Q: What surface does this 90-residue minibinder cover on its target, a HicB-like antitoxin domain protein from Candidatus Dependentiae?

Target: MKNKNLKYYLDLPWTYILQEDIDNKGKKIYILSVNELPGVKTDAYSREEAFEEIKDALRAAIELYIKMGDRIPEPKKMSAKKFKGNITYRTTQERHNQLADEAKKRKIPINKLIDEIIGNALSTSNYHNIKRK

Starting binder: SEREKRIRAALEKMRKEIRKLKEERKKDPKYSEKEKKQLERYGDNAEEAIDKYAKDLSDPEKAAILQGPLYVYAKKAGSDKLGEYFKELR

In silico complex, binder last:
């Protein structure tokens, strides 16, 4: 029925969360967990060891999830293209002056005014409605 | 509910078995210091998961989150007895 075997799950783009901390003896420690399965976690005194351990723990969990026929939370595949929200806007002096005057009138930063104008325009189009998270 | 009572009883049996295994593995000279540390961590994770998530096992997503650390420990500790209790979580 389903072709989701051990290899399928091990090859998923799991999100690993690495925390650096200090143990109770003052020694630096690395805590590694799986975002999609937050109870699957380990610690070690090196990043390499922590990753080896967390991958082995994840494999152990998945083997039993599959054996028991339980649903496994899957990581979502992120878009390869990830924008930071920084845009360079180049325009005419006249347009720049218009934006600056309106921003001053509304007592908001010019960047916020631009974002509100663009956001309103995108809300009235189908582009915004087809994007998925 | 009858299902919730069954699951809660199974989780309590698993908690007792986990505690027993933790004491046995801590004292077993066959395991290296690294292996004992790993088993203690995974056992602690399993107990924590029972404490935090047991009350809402009707939600399949929360049940899956709880099962992860239990499955890690059962596999790492090599416990067939702990594995038998997983069937009762259904």
């Amino acid at each position: 029925m389903k072709n989701k075997n051990l290899k399928y799950y091990l090859d998923l783009p799991w999100t690993y969360i690495l925390q650096e901390d200090i143990d109770n003896k003052g020694k630096k420690i690395y805590i590694l967990s799986v975002n999609e399965l937050p109870g699957v976690k380990t610690d070690a005194y090196s990043r390499e060891e922590a990753f080896e351990e967390i991958k082995d723990a994840l494999r152990a969990a998945i083997e039993l999830y599959i054996k028991m026929g339980d649903r496994i939370p899957e990581p979502k595949k992120m878009s390869a293209k990830k924008f930071k929200g920084n845009i360079t806007y180049r325009t005419t002096q006249e347009r720049h002056n218009q934006l600056a005057d309106e921003a001053k009138k509304r007592k908001i930063p010019i960047n916020k005014l631009i974002d509100e104008i663009i956001g309103n325009a995108l809300s009235t189009s189908n582009y915004h409605n087809i994007k998925r998270k | 509910s009858e299902r919730e009572k069954r699951i809660r009883a199974a989780l309590e049996k698993m908690r007792k078995e986990i505690r027993k295994l933790k004491e046995e593995r801590k004292k077993d000279p066959k395991y290296s210091e690294k292996e004992k540390k790993q088993l203690e961590r995974y056992g602690d994770n399993a107990e924590e998961a029972i404490d935090k998530y047991a009350k809402d096992l009707s939600d399949p997503e929360k049940a899956a989150i709880l099962q992860g650390p239990l499955y890690v420990y059962a596999k790492k500790a090599g416990s067939d007895k702990l594995g038998e209790y997983f069937k009762e979580l259904r």

A: It covers a target helix around Ala57, Ala61, Leu64 and Met68, plus the neighboring loop and strand from Pro38 to Asp43. Charged residues border this largely nonpolar patch. All structures and binding effects here are computational predictions, not experimental measurements.

Q: The starting design is the current lead. Binder Gln67, in helix 3, rests against target Tyr65. What happens to binding with Gln67His?

A: It likely drops sharply. The candidate has no reliable placement on the target, perhaps because a rigid ring fits poorly where a flexible amide lay.

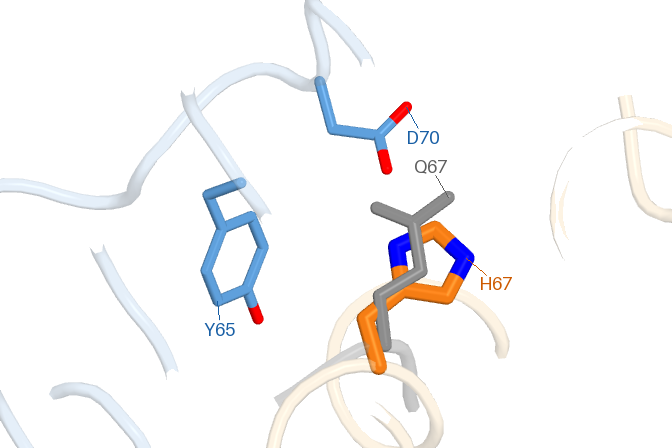
Gln67His near target Tyr65 and Asp70, with the old side chain gray, the new one orange and target residues blue. These views use one predicted model apiece and draw its polar contacts as dashes; the text goes by what most predictions agree on, which may be fewer bonds.

Q: Binder Lys76, also in helix 3, forms a salt bridge with target Asp56. Should Lys76Tyr bind worse than the current lead?

A: Yes, far worse by prediction, and its docking is uncertain. Tyrosine lacks the positive charge that presumably suits this acidic edge.

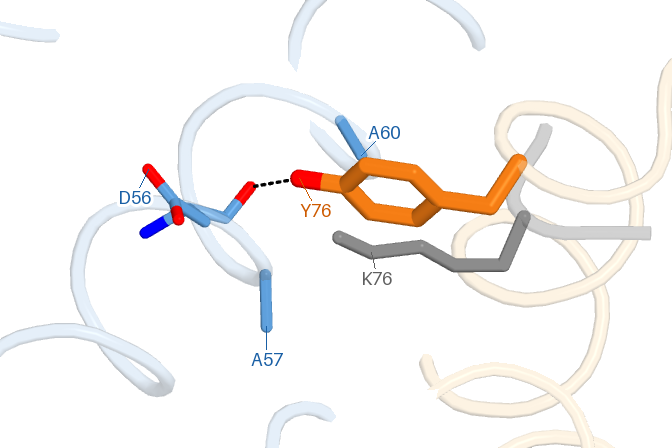
Lys76Tyr with target Asp56, Ala57 and Ala60.

Q: Binder Glu61, in helix 3, only grazes target Pro73. Does Glu61Lys bind better or worse?

A: Much worse, the prediction says, with no dependable bound arrangement. So faint a contact does not explain that.

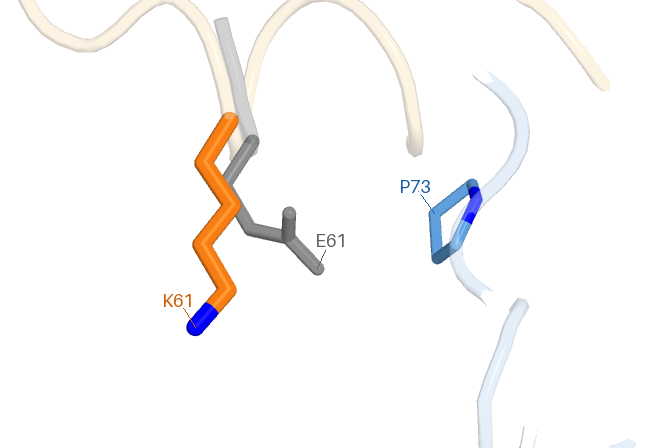
Glu61Lys laid onto the earlier design's pose, near target Pro73.

Q: Lys76Glu replaces the binder's partner for target Asp56. Is it better, worse or a tie?

A: Worse by a wide predicted margin, with no settled placement. Acid facing acid could repel, and the tyrosine result also suggests that the lost positive charge matters.

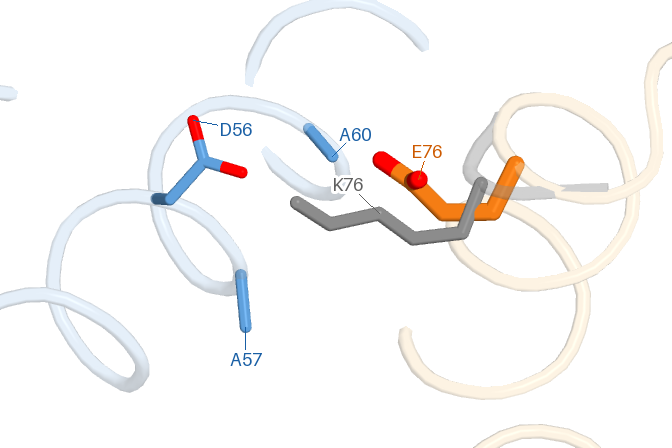
Lys76Glu laid onto the earlier design's pose, with target Asp56, Ala57 and Ala60.

Q: The binder's terminal Arg90 lies against target Met68 and hydrogen-bonds to its backbone. What does Arg90Ile do to binding?

A: It likely falls steeply, and the complex becomes uncertain. Isoleucine's side chain cannot make that bond, which may matter in this design.

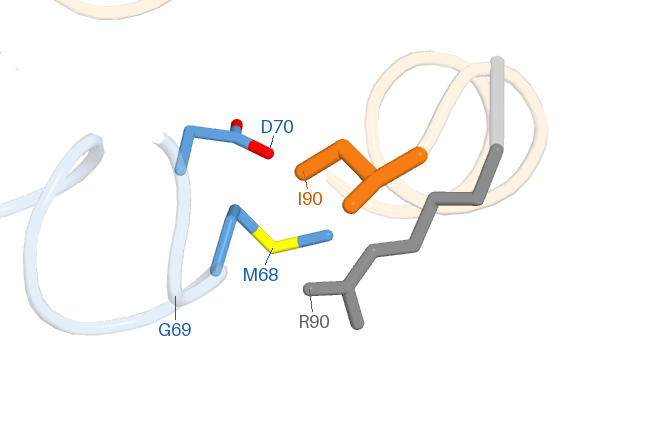
Arg90Ile laid onto the earlier design's pose, with target Met68, Gly69 and Asp70.

Q: Binder Tyr71, in helix 3, contacts target Ala61, Leu64, Tyr65 and Met68 and hydrogen-bonds to Asp70. Should Tyr71Ala bind worse?

A: Yes, it should be far worse, and no convincing complex emerges. A methyl group probably cannot replace a ring that covers nonpolar surface while reaching an acid with its hydroxyl.

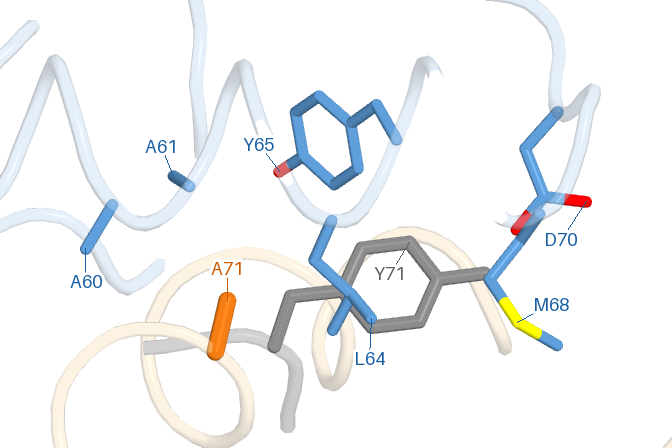
Tyr71Ala with target Ala61, Leu64, Tyr65, Met68 and Asp70.

Q: Is Glu61Gln, at the binder position that brushes target Pro73, better or worse?

A: Predicted binding is much worse, and the placement is doubtful. Both substitutions here remove a negative charge, so that charge may matter, though the contacts do not show why.

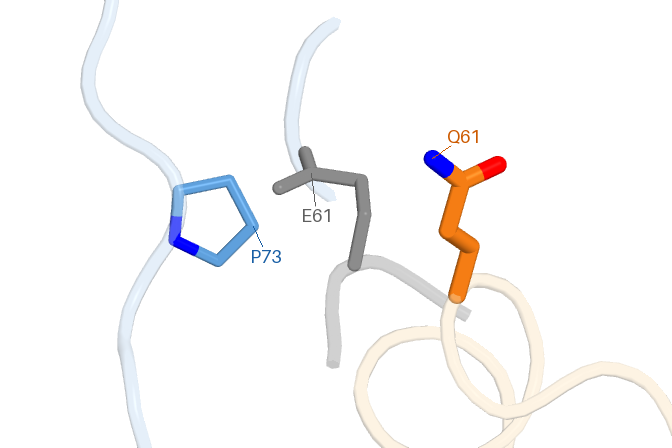
Glu61Gln near target Pro73.

Q: Binder Phe86, in helix 4, leans on target Met68. Is Phe86Leu better, worse or a tie?

A: Far worse, as modelled, with no trustworthy docking. The smaller leucine may cover the methionine poorly or loosen the binder's own packing.

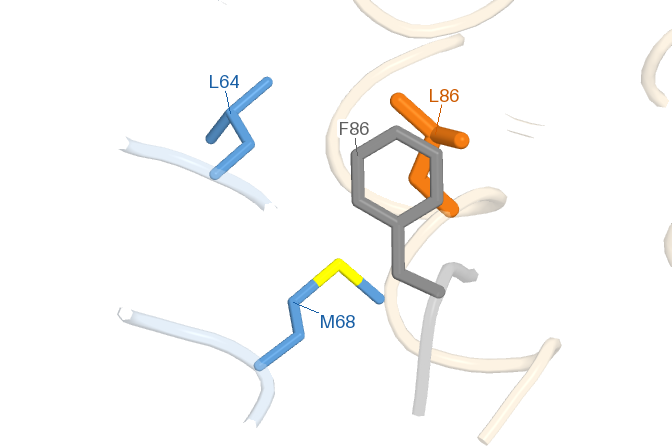
Phe86Leu with target Leu64 and Met68.

Q: Binder Val72, in helix 3, nestles among target Val40, Ala57 and Ala61. What happens with Val72Ala?

A: Binding likely goes down greatly, and the candidate's position is unresolved. Losing two methyl groups probably leaves this hydrophobic hollow underfilled.

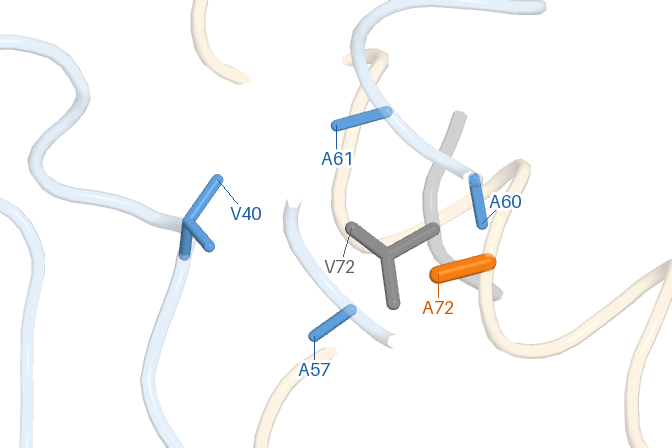
Val72Ala with target Val40, Ala57, Ala60 and Ala61.

Q: Binder Ile65, in helix 3, sits against target Pro38. Should Ile65Glu bind worse?

A: No, it should bind far better, and it becomes the current lead. Glu65 still meets the proline. Binder Gln67 gains a hydrogen bond to target Asp70, while binder Lys75 and Lys76 settle against target Glu63 and Ala60. Binder Ala64 and Gly68 lose backbone hydrogen bonds to target Tyr65, and binder Tyr71 leaves target Ala61. The benefit may come from this reseating of the helix.

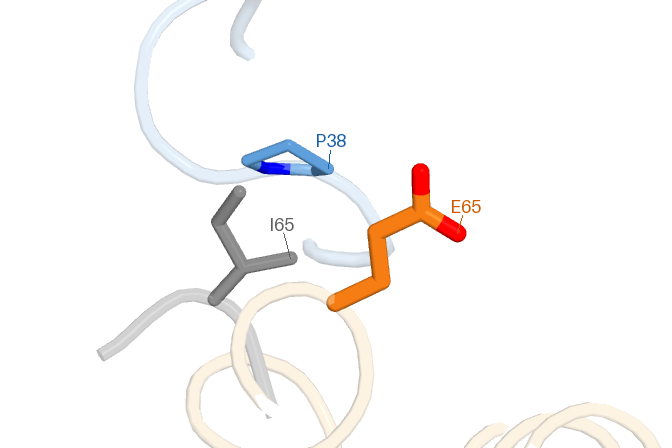
Ile65Glu beside target Pro38.

Q: With binder Glu65 now against target Pro38, does Glu65Leu bind better or worse?

A: Much worse, by prediction. Leucine only skims target Glu36, Leu37 and Pro38. The new contacts of binder Gln67, Lys75 and Lys76 disappear, although binder Phe86 and Arg90 regain target Met68. Glutamate outdoes both leucine and isoleucine, suggesting that this edge suits a polar or charged group.

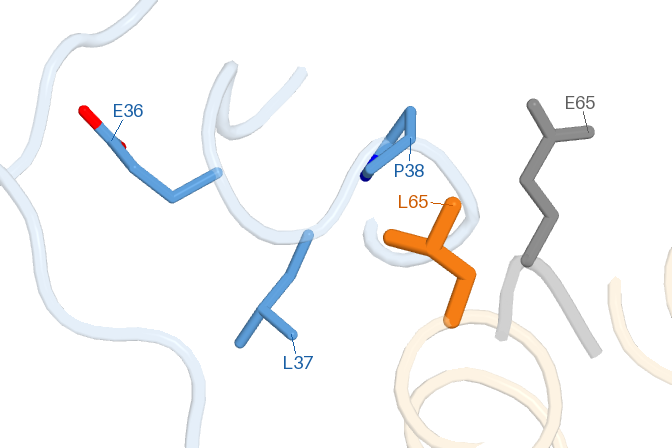
Glu65Leu with target Glu36, Leu37 and Pro38.

Q: Binder Gln67 now touches target Tyr65 and hydrogen-bonds to Asp70. Is Gln67Glu better, worse or a tie?

A: Far worse, as computed. Glutamate keeps the tyrosine contact and adds a hydrogen bond there, but brings negative charge close to target Asp70. Repulsion probably outweighs the gain. Together with histidine, this suggests a need for both glutamine's shape and its neutrality.

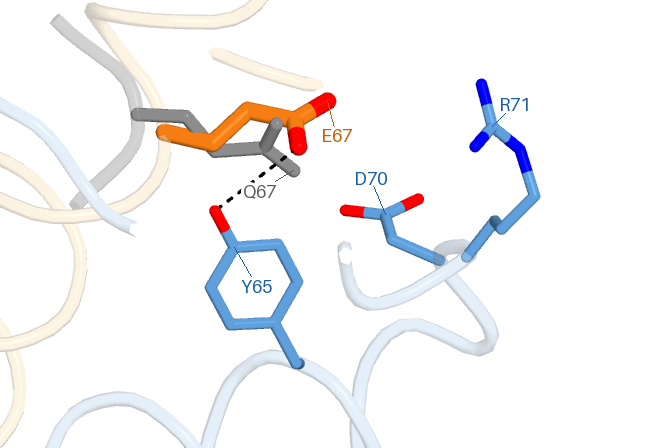
Gln67Glu with target Tyr65, Asp70 and Arg71.

Q: Binder Asn45, in helix 2, touches target Lys41 and hydrogen-bonds to its backbone. What happens with Asn45Phe?

A: Binding likely goes up, and this candidate is carried forward as the current lead. The ring spans target Lys41 and Thr42, and the broader coverage plausibly repays the lost hydrogen bond. Binder Tyr42 also picks up a hydrogen bond to target Thr42, while binder Lys34 loses its salt bridge to target Glu49.

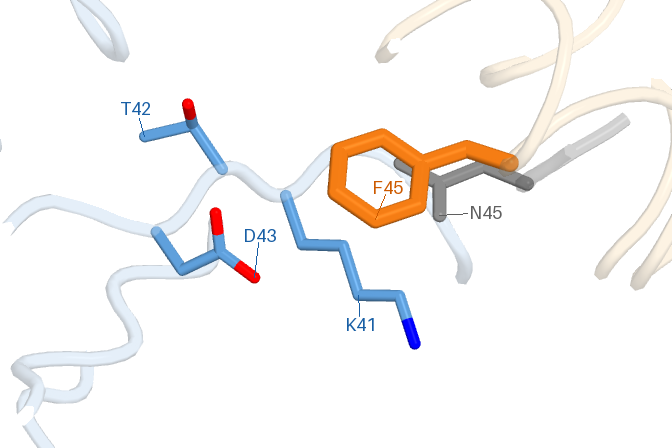
Asn45Phe with target Lys41, Thr42 and Asp43.

Q: Binder Tyr71 now covers target Leu64, Tyr65 and Met68 and still bonds to Asp70. Should Tyr71Lys bind worse?

A: Yes, it should be much worse. Lysine forms a salt bridge with target Asp70 and keeps Leu64 and Tyr65, but loses Met68. Binder Gln67 also loses both partners, and binder Val72 loses target Val40. As with alanine, the missing ring seems to be the problem.

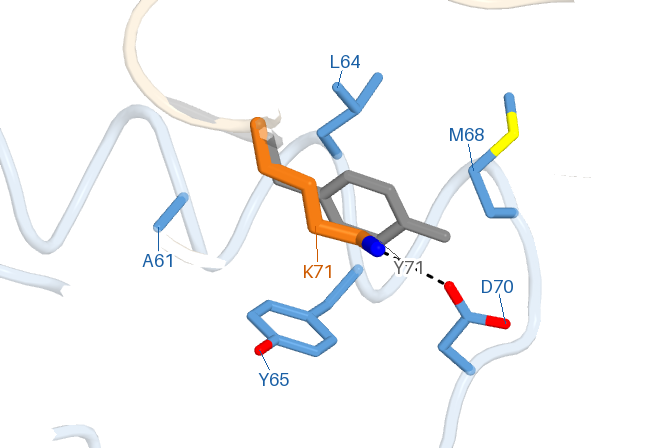
Tyr71Lys with target Ala61, Leu64, Tyr65, Met68 and Asp70.

Q: Binder Val72 still sits among target Val40, Ala57 and Ala61. Is Val72Asn better or worse?

A: Predicted binding is far worse. Asparagine retains only target Ala57, and binder Lys75 slips off target Leu64. With alanine too small and asparagine polar, the hollow appears to need nonpolar bulk.

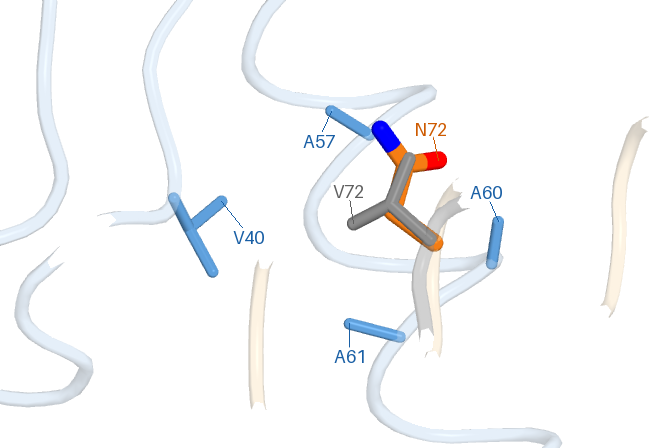
Val72Asn with target Val40, Ala57, Ala60 and Ala61.

Q: In the current lead, binder Arg90 forms a salt bridge with target Asp70. Is Arg90Ala better, worse or a tie?

A: A predicted tie, so the lead stands. Alanine makes no lasting contact, but binder Lys87 takes over the bridge, which may compensate. Isoleucine replaced an arginine with different contacts in the starting design, so the two results are not directly comparable.

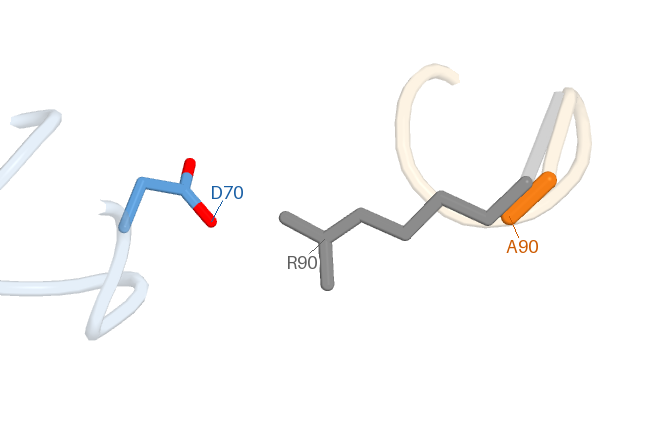
Arg90Ala near target Asp70.

Q: Binder Phe45 lies across target Lys41 and Thr42. What happens with Phe45Met?

A: Binding likely goes down. Methionine, like the original asparagine, reaches only target Lys41, which suggests that the ring's breadth is what helps.

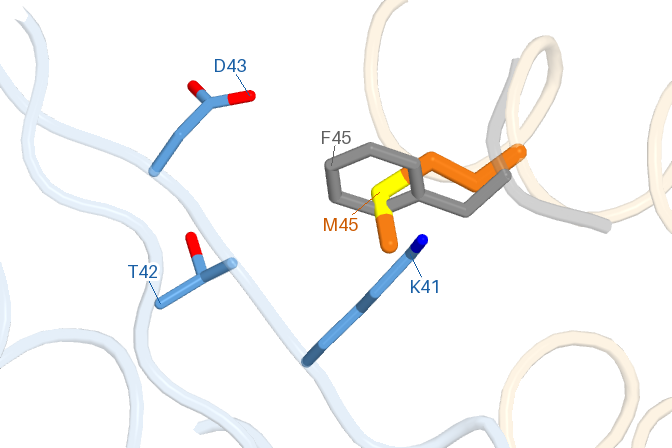
Phe45Met with target Lys41, Thr42 and Asp43.

Q: Binder Glu48, in helix 2, forms a salt bridge with target Lys41. Should Glu48Ala bind worse?

A: No, it should bind about the same, and Glu48 stays. Alanine has no persistent target contact, so the bridge probably adds little, as is common for charge pairs exposed to water.

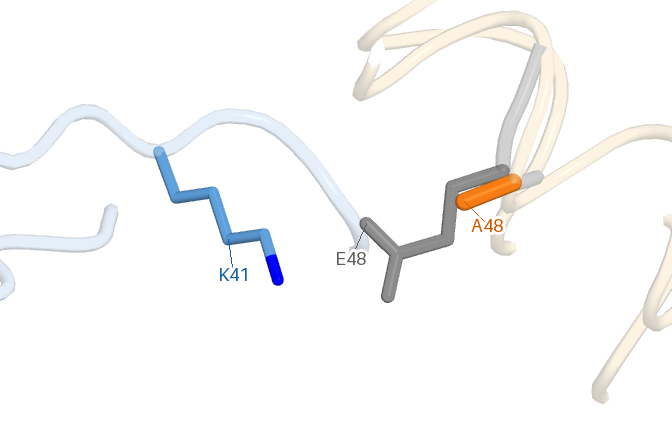
Glu48Ala near target Lys41.

Q: Binder Ala74, in helix 3, makes only glancing contact with target Leu64. Is Ala74Arg better or worse?

A: Much worse, by prediction, with no credible bound position. A long, charged side chain may not fit beside this nonpolar surface.

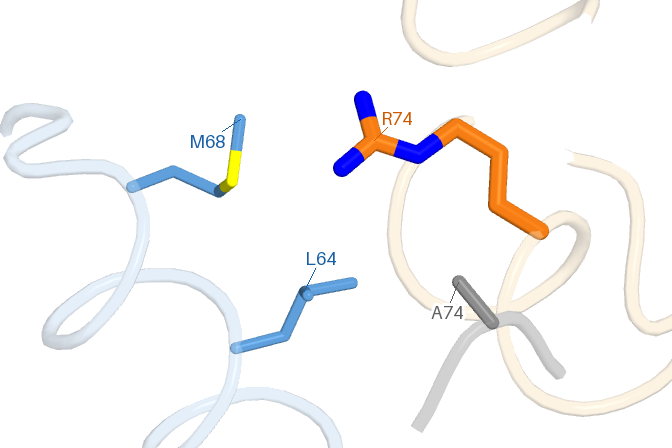
Ala74Arg with target Leu64 and Met68.

Q: Which design comes out best overall?

A: Asn45Phe/Ile65Glu, which has a confidently modelled interface and is predicted to bind far better than the start.

Final binder: SEREKRIRAALEKMRKEIRKLKEERKKDPKYSEKEKKQLERYGDFAEEAIDKYAKDLSDPEKAAELQGPLYVYAKKAGSDKLGEYFKELR

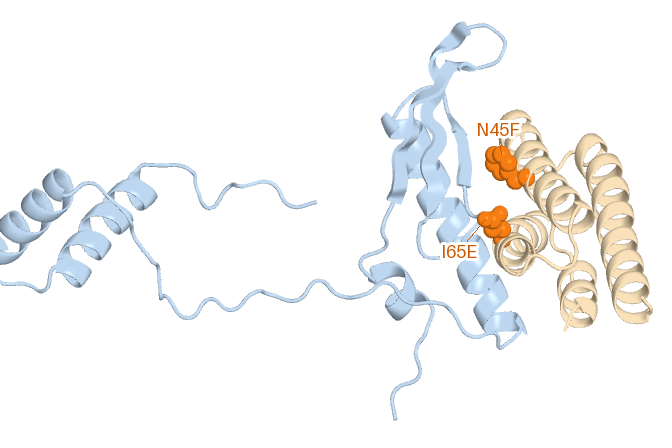
The whole final complex, with the target pale blue, the binder pale orange and the side chains that differ from the start as orange spheres.

Q: What does this target want from a binder?

A: The predictions favor a nonpolar center carried by helix 3: valine at binder position 72 against target Val40, Ala57 and Ala61, and tyrosine at 71 across target Leu64, Tyr65 and Met68. Around it, they favor glutamate at binder 65 beside target Pro38, glutamine at 67 reaching target Asp70, lysine at 76 facing target Asp56, and a broad aromatic ring at 45 over target Lys41 and Thr42.

They also favor keeping binder Glu61, Ala74 and Phe86, for less certain reasons, while binder Glu48 and Arg90 each tolerate alanine in the final design. They disfavor shrinking the central side chains or making them more polar, putting aliphatic residues at binder 65, and placing acids opposite target Asp56 or Asp70.